# A two-helix minibinder against an anti-sigma factor antagonist

## The starting design

The target was an anti-sigma factor antagonist from an Acidobacteriota bacterium, possibly a single domain of the protein.

Target sequence: MATVPVSSMKIEVRHERDVTVVVPVGSLVIGTPEQTMNDGITRLLGEGHSRLVVDLAEVKKIDSSGIETLLVACQRAREKGGDVRLARVAPRFQTLLEIAQLTDVLKIYPDVETAVKEFMLYTPQP

Starting binder: QRSWEERLRERFFRNFREFAEYIRENLEEDDDDEDYEEEVARAYRHFARIFEIYLRLIEQRRRRR

In silico complex, binder last:
């Protein structure tokens, strides 16, 4: 089924030092939206940005494809020495992640600032 | 087969029914029951894939390197 709801999702990106904040806007669901997210993550990883915070405050809907997309992004970021962390996760989506038992691999933070600070506080120590 | 993988798999299967019900009740239906049932079927197909990805992430954490 090829459906193209106009402007179903776009991604805004900003960098805060060595942490990259990814802001999907719209719905993170099967089809063009998940492709857009995957392409954006691929580009960021290829540019050497592997410490990612995904800010979900502007995401209206997430289905199982959206969850898979976040997990794949996390896997890919970790393969490059980074991680994916989630910020501003709606309660019903957090519950979905808990039901799927994914919260022990996808770290959730109340806001972007906290997620970014946690990346910066984690420093390799001898 | 490894015992810890089987235990994780059993846990995920026990949770699959709850996962499908949550999708039905909390990801609002846009049109009718047919779209909703298709979303549940997609979730089932993704459940196994989500579990495989989760296993890889857990194994990466367990290496402690």
């Amino acid at each position: 089924m090829a459906t193209v709801p106009v402007s179903s999702m776009k991604i805004e990106v900003r960098h805060e030092r060595d942490v990259t904040v990814v802001v999907p806007v719209g719905s993170l669901v099967i089809g063009t939206p998940e492709q857009t997210m995957n392409d954006g993550i691929t580009r960021l990883l290829g540019e050497g940005h592997s410490r990612l915070v995904v800010d979900l405050a502007e995401v209206k809907k997430i289905d199982s494809s959206g969850i898979e997309t976040l997990l794949v992004a996390c896997q890919r970021a970790r393969e490059k020495g980074g991680d994916v962390r989630l910020a501003r996760v709606a309660p019903r989506f957090q519950t979905l992640l808990e039901i799927a038992q994914l919260t022990d691999v996808l770290k959730i933070y109340p806001d972007v600032e906290t997620a970014v600070k946690e990346f910066m506080l984690y420093t390799p120590q001898p | 087969q490894r015992s810890w993988e089987e235990r994780l798999r059993e846990r995920f299967f026990r949770n699959f029914r709850e996962f499908a019900e949550y999708i039905r009740e909390n990801l609002e239906e846009d049109d009718d029951d047919e779209d909703y049932e298709e979303e549940v079927a997609r979730a089932y197909r993704h459940f196994a894939r989500i579990f495989e990805i989760y296993l890889r992430l857990i194994e990466q954490r367990r290496r402690r390197r």

The 65-residue binder had two helices joined by an acidic loop, and could not be placed on the target with any certainty. Every structure and change in binding described here was computed, and none was measured. Each set of replacements was made in the binder and compared with the working design, the best one up to that point.

## The two helical faces

Design 1 put methionine in place of Gln60, a helix 2 residue with no assignable contacts in the unsettled starting complex. The mutant was predicted to bind more avidly and became the working design. Met60 lay against the target's Arg78 and Glu79, where its flexible, nonpolar side chain probably covered the carbon stems of those charged residues.

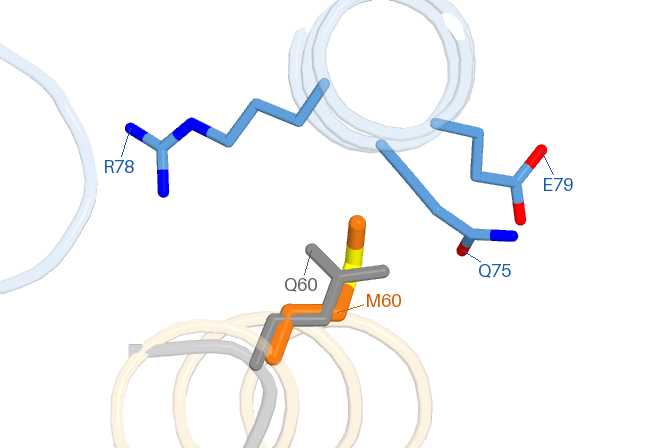
Methionine in place of Gln60, with the old side chain gray, the new one orange and target residues Gln75, Arg78 and Glu79 blue. These views use one predicted model apiece and draw its polar contacts as dashes; the text goes by what most predictions agree on, which may be fewer bonds.

Design 2 had asparagine in place of Arg11, isoleucine for Phe19, glutamine for Asn26 and methionine for Leu57. Arg11 had hydrogen-bonded to target Gln101, and Asn26 to target Arg92 through backbone. Phe19 had met the target's Ile67, Leu96 and Ala100, and Leu57 its Cys74, Gln75, Arg78 and Val105. The set weakened predicted binding and was dropped. Asn11 only grazed Gln101, and Ile19 traded Ile67 for Ile99. These losses may have outweighed the new contacts of Gln26 with target Phe93 and Met57 with target Leu71.

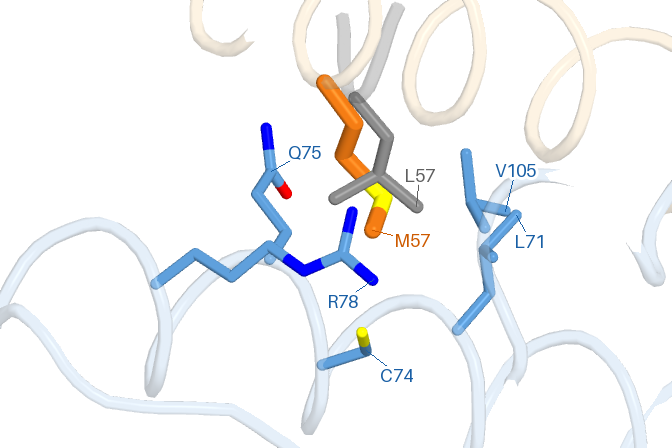
Methionine in place of Leu57, with target Leu71, Cys74, Gln75, Arg78 and Val105.

Design 3 placed lysines at Tyr22 and Ile50, leucine at Tyr54 and isoleucine at Arg56. Tyr22 had covered the target's Arg92, Thr95, Leu96 and Ile99, and Ile50 its Ile67 and Leu102. Tyr54 had hydrogen-bonded to target Asp104, and Arg56 to target Gln75. Association was strongly disfavored in the prediction, which gave no dependable placement. Burying a lysine at position 50 among nonpolar residues was a plausible cause, though not one tested alone.

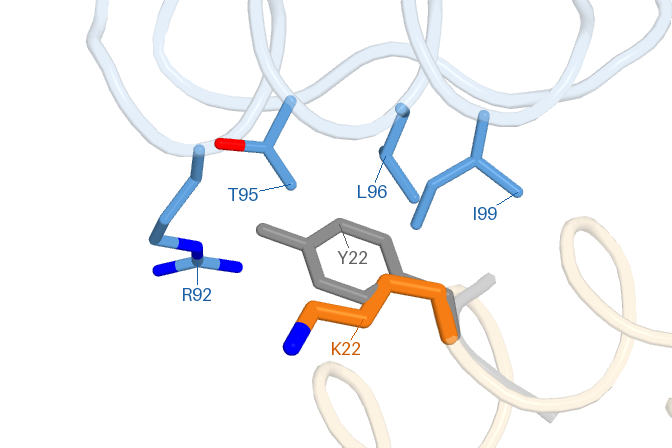
Lysine in place of Tyr22, with target Arg92, Thr95, Leu96 and Ile99.

Design 4 carried arginine in place of Asn15, asparagine for Tyr22, methionine for Glu28 and serine for Ile53. Besides Tyr22's broad contact, the old residues had offered the target a hydrogen bond to the Ile99 backbone (Asn15), a glancing touch on Lys61 (Glu28) and cover for Glu68, Leu71 and Val72 (Ile53). This mutant was expected to bind less avidly than the working design. Arg15 met Gln101 instead, Met28 held no contact, Asn22 kept only Ile99 and Ser53 only Leu71. Binder Ile50 also left target Leu102, so thinner packing on both helices may have been responsible.

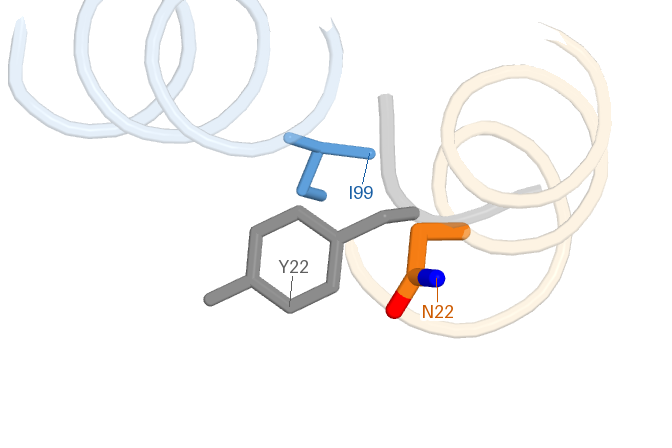
Asparagine in place of Tyr22 near target Ile99, with the old binder laid onto the new pose.

Design 5 put isoleucine in place of Ala43, a helix 2 residue with no lasting hold on the target. The replacement improved predicted binding and was carried forward. Ile43 made no lasting contact either, but the binder's Phe19, Leu27 and Tyr54 gained packing with the target's Ser64, Arg92 and Asp104, respectively. The larger side chain may have adjusted how the helices sat together.

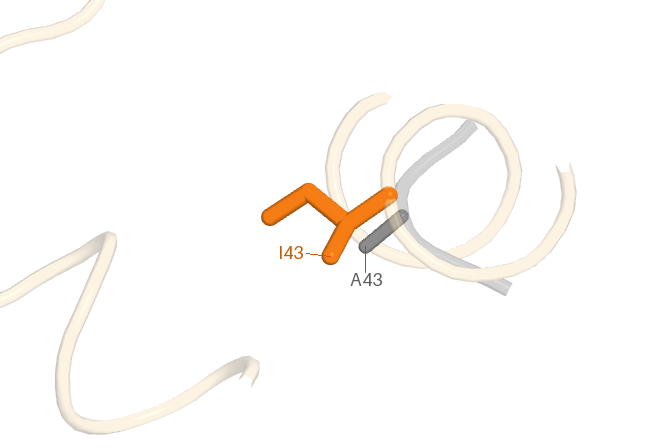
Isoleucine in place of Ala43, with no target residue close enough to draw.

Design 6 combined methionine in place of Asn15, phenylalanine for Leu27, glutamate for Ile53 and phenylalanine for Arg64. Asn15 had bonded to the backbone of target Ile99, Leu27 had met the target's Arg92, Phe93 and Leu96, Ile53 its Leu71 and Val72, and Arg64 had brushed its Pro126. Computed association was heavily disfavored, and the binder found no reliable position. Losing the Asn15 bond and setting a charge against Leu71 could each have contributed.

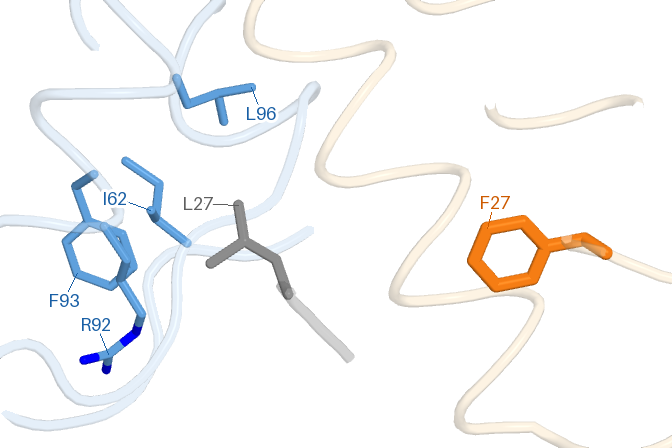
Phenylalanine in place of Leu27, laid onto the earlier design's pose, with target Ile62, Arg92, Phe93 and Leu96.

## Around target Asp104, Arg92 and Leu71

Design 7 had glutamine in place of Arg61, which had hydrogen-bonded to the backbone of target Asp104. The mutant was predicted to bind about as well as the working design and was not kept. Gln61 preserved that bond and also reached the target's Arg78 and Val105, suggesting that a positive charge was unnecessary here.

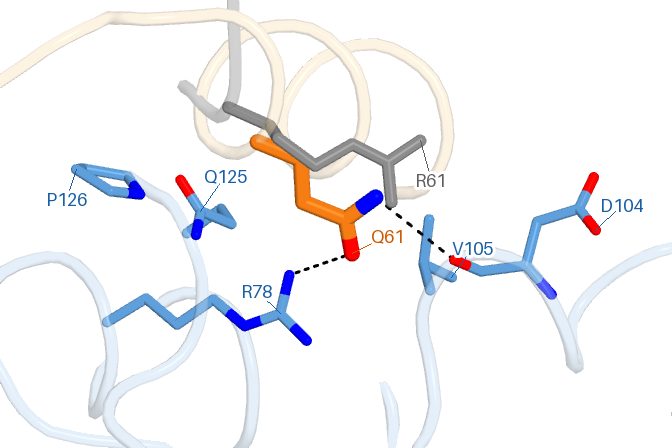
Glutamine in place of Arg61, with target Arg78, Asp104, Val105, Gln125 and Pro126.

Design 8 put glutamine alone in place of Asn26, which by then only skimmed target Arg92. The replacement greatly weakened predicted binding. Gln26 skimmed Arg92 too, but binder Tyr22 lost its packing and hydrogen bond there, and binder Phe19 left target Ser64. With these neighbors, the longer side chain may have displaced helix 1, although its own contacts did not explain so large a loss.

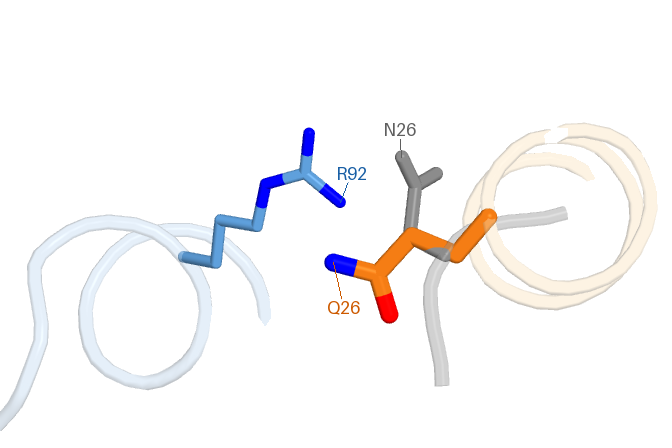
Glutamine in place of Asn26, with target Arg92.

Design 9 introduced lysine in place of Arg49, phenylalanine for Tyr54, valine for Leu57 and proline for Arg61. Arg49 had formed a salt bridge with target Glu68, Tyr54 and Arg61 had bonded to target Asp104, and Leu57 had met the target's Cys74, Gln75 and Val105. Modelled association was far less favorable than the working design's, with no trustworthy arrangement of the complex. Proline disrupts helices and valine suits them less than leucine, so the end of helix 2 may have been destabilized.

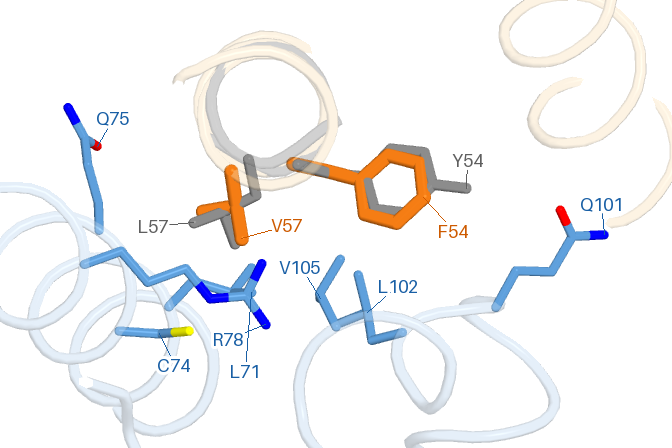
Valine in place of Leu57 and phenylalanine in place of Tyr54, with target residues including Leu71, Cys74, Leu102 and Val105.

Design 10 had threonine in place of Ile53, which had rested on the target's Leu71 and Val72. The mutant was expected to bind much as the working design did and was set aside. Threonine kept both contacts, probably because it shares isoleucine's branched shape, though binder Leu27 slipped off target Arg92.

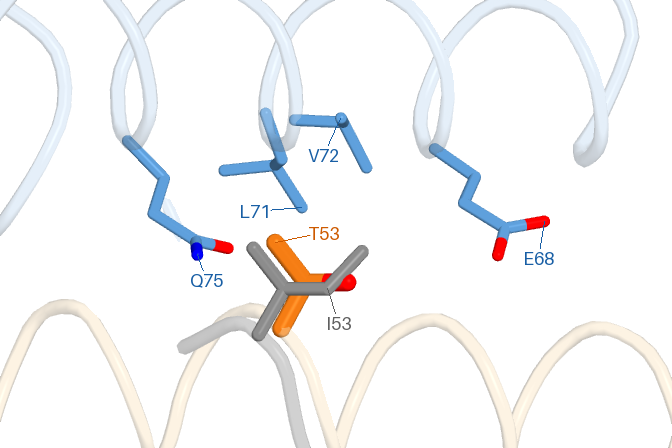
Threonine in place of Ile53, with target Glu68, Leu71, Val72 and Gln75.

## The target segment from Ile99 to Val105

Design 11 put asparagine in place of Tyr54, which had covered the target's Leu102, Asp104 and Val105 and hydrogen-bonded to Asp104. This sharply weakened predicted binding. Asn54 reached only Leu102, while the binder's Phe12 and Ile58 lost Leu102 and Val105, respectively. A short polar side chain seemed poorly suited to this nonpolar patch.

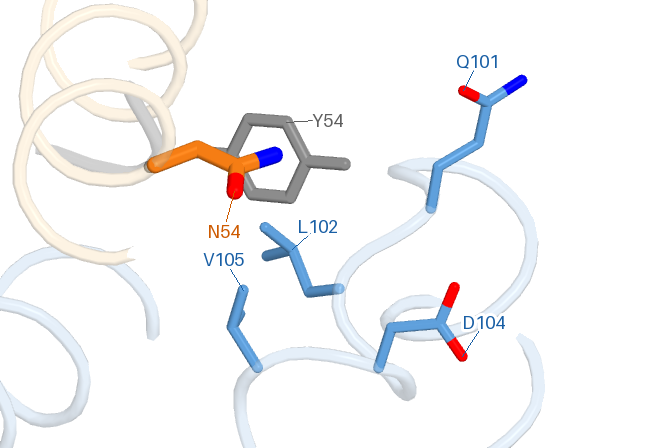
Asparagine in place of Tyr54, with target Gln101, Leu102, Asp104 and Val105.

Design 12 carried valine in place of Glu18, isoleucine for His46, tyrosine for Ile58 and leucine for Arg63. Glu18 had touched target Ile99, His46 had hydrogen-bonded to target Ser64, Ile58 had met target Val105, and Arg63 had no regular partner. Predicted association was disfavored relative to the working design. Val18 kept its contact and Leu63 found none, but Ile46 could not bond to Ser64 and Tyr58 scarcely reached Val105. Those losses, with looser packing by the binder's Phe12 and Asn15, may have accounted for the decline.

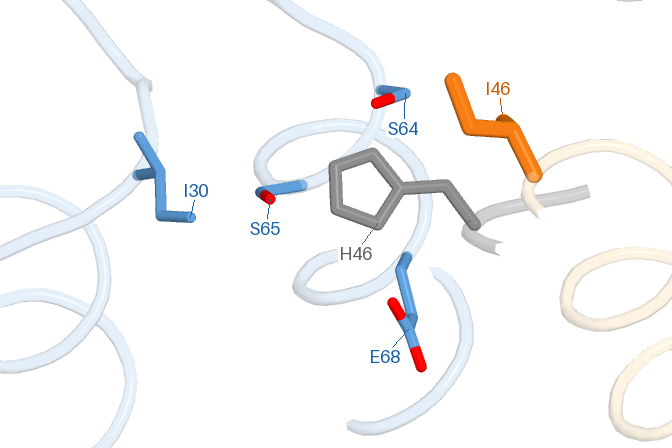
Isoleucine in place of His46, with target Ile30, Ser64, Ser65 and Glu68.

Design 13 had glycine in place of Phe12, which had leaned on target Leu102. The mutant was predicted to bind less avidly. Gly12 made no persistent contact, and the binder's Asn15 and Glu18 left target Ile99, while its Arg7 and Phe13 picked up target Gln101 and Ile99. Removing the side chain probably let helix 1 shift or loosen.

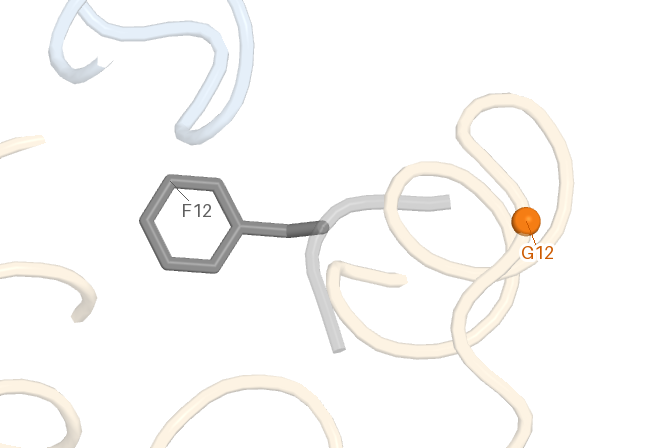
Glycine in place of Phe12, with the old binder laid onto the new pose and no target residue close enough to draw.

Design 14 brought histidine in place of Phe12, arginine for Tyr22, glutamine for Asn26 and asparagine for Leu27. Phe12 had met target Leu102, and the other three had gathered around target Arg92, with Tyr22 and Leu27 also covering its Leu96. Together the replacements improved predicted binding, giving a new working design.

His12 hydrogen-bonded to the backbone of target Ala100, and Arg22 stayed along the target's Thr95, Leu96 and Ile99. Gln26 now met target Lys61 and bonded to the Ile62 backbone, while Asn27 just reached Lys61. Helix 1 appeared to have exchanged Arg92 for the target's Lys61–Asp63 loop. No single replacement could be credited, and since Gln26 alone had been costly, its effect apparently depended on its neighbors.

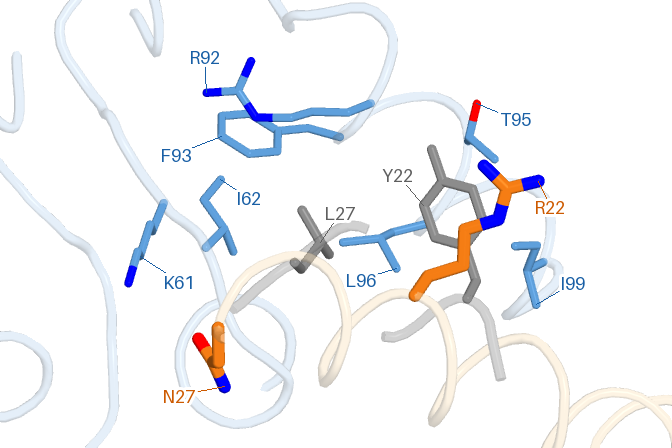
Arginine in place of Tyr22 and asparagine in place of Leu27, with target residues including Lys61, Ile62, Arg92, Leu96 and Ile99.

Design 15 put alanine in place of Glu18, proline in place of Asp31, and leucines in place of Tyr54 and Ile58. Glu18 had touched target Ile99, and Asp31 had sat in the loop without a partner. Tyr54 had covered the target's Leu102 and Val105 and bonded to its Asp104, while Ile58 had grazed Val105. Computed association was favored, and all four were carried forward.

Ala18 retained Ile99, Pro31 stayed clear of the target, Leu54 kept Leu102 and Val105, and Leu58 settled against Val105. Binder Leu8 gained a backbone hydrogen bond with target Gln101, while binder Asp30 lost a salt bridge to target Lys61. Read beside design 11, this suggested that nonpolar bulk at position 54 mattered more than the bond to Asp104.

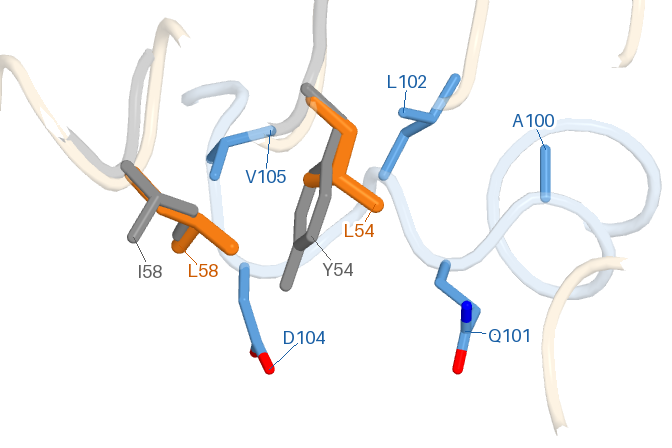
Leucines in place of Tyr54 and Ile58, with target Ala100, Gln101, Leu102, Asp104 and Val105.

## Helix 2 and the binder's tail

Design 16 again had threonine in place of Ile53, which now touched only target Leu71. The mutant was expected to bind about as the working design did and was not adopted. Thr53 reached the target's Leu71, Val72 and Gln75, and binder Leu57 gained Leu71, so additional contacts did not necessarily mean tighter predicted binding.

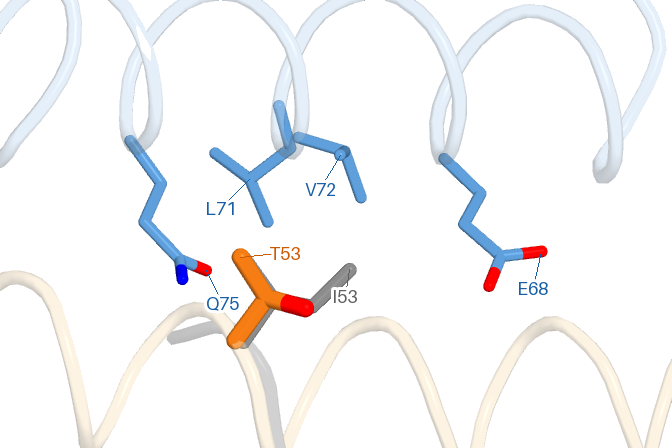
Threonine in place of Ile53, with target Glu68, Leu71, Val72 and Gln75.

Design 17 returned to glutamine in place of Arg61, still bonded to the backbone of target Asp104. It had little effect on predicted binding and was left out. Gln61 again kept that bond and added the target's Arg78 and Val105, so the two residues seemed interchangeable.

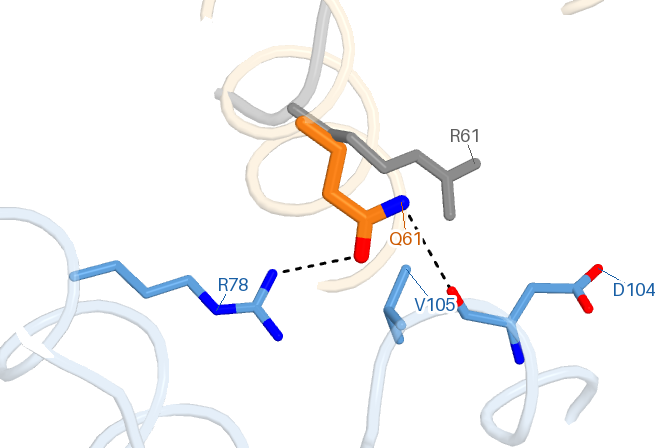
Glutamine in place of Arg61, with target Arg78, Asp104 and Val105.

Design 18 put glutamine in place of the terminal Arg65, which had no consistent target contact. Predicted association was on par with the working design, which stayed unchanged. Gln65 found no partner either, as might be expected outside the interface.

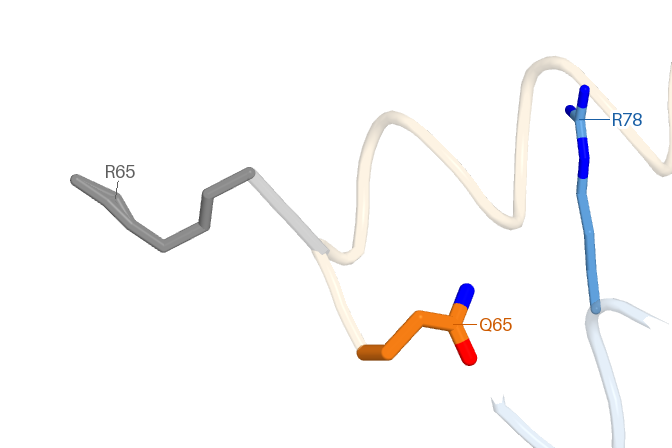
Glutamine in place of Arg65 near target Arg78, with the old binder laid onto the new pose.

## What the target wanted

Design 15 was the best overall. It was predicted to bind far better than the start, through a confidently modelled interface, and held the replacements from designs 1, 5, 14 and 15.

Final binder: QRSWEERLRERHFRNFRAFAERIREQNEEDPDDEDYEEEVARIYRHFARIFEILLRLLEMRRRRR

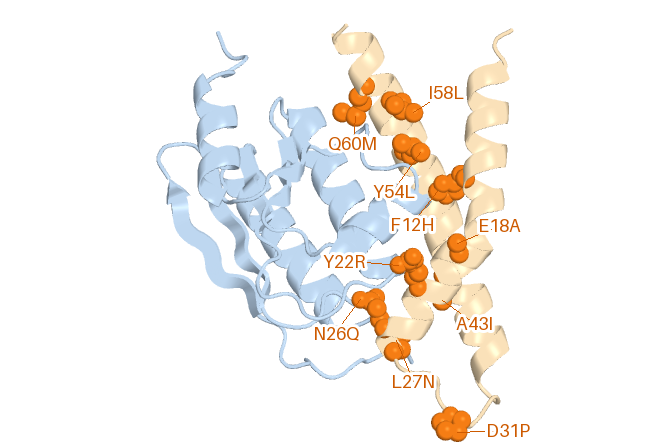
The final complex, with the target pale blue, the binder pale orange and side chains that differ from the start as orange spheres.

The predictions favored a nonpolar center, with binder Phe19 against the target's Ile67, Leu96, Ile99 and Ala100, and binder Ile50 against its Ile67, Leu71 and Leu102. Leucines at binder positions 54, 57 and 58 extended this over target Val105. Met60 suited the edge at the target's Arg78 and Glu79, and Ile43 helped without touching the target.

Around that center, the favored design offered hydrogen bonds to the target's backbone, from His12 to Ala100, Asn15 to Ile99, Gln26 to Ile62 and Arg61 to Asp104. Binder Arg11, His46 and Arg49 paired with the target's Gln101, Ser64 and Glu68. Most of these were never varied alone. Threonine at position 53 and glutamine at 61 or 65 were tolerated.

The predictions argued against asparagine at 54, glycine at 12, and glutamine at 26 without its accompanying replacements. Less certainly, because the evidence came from combined changes, they also disfavored charges at 50 or 53 and proline within helix 2.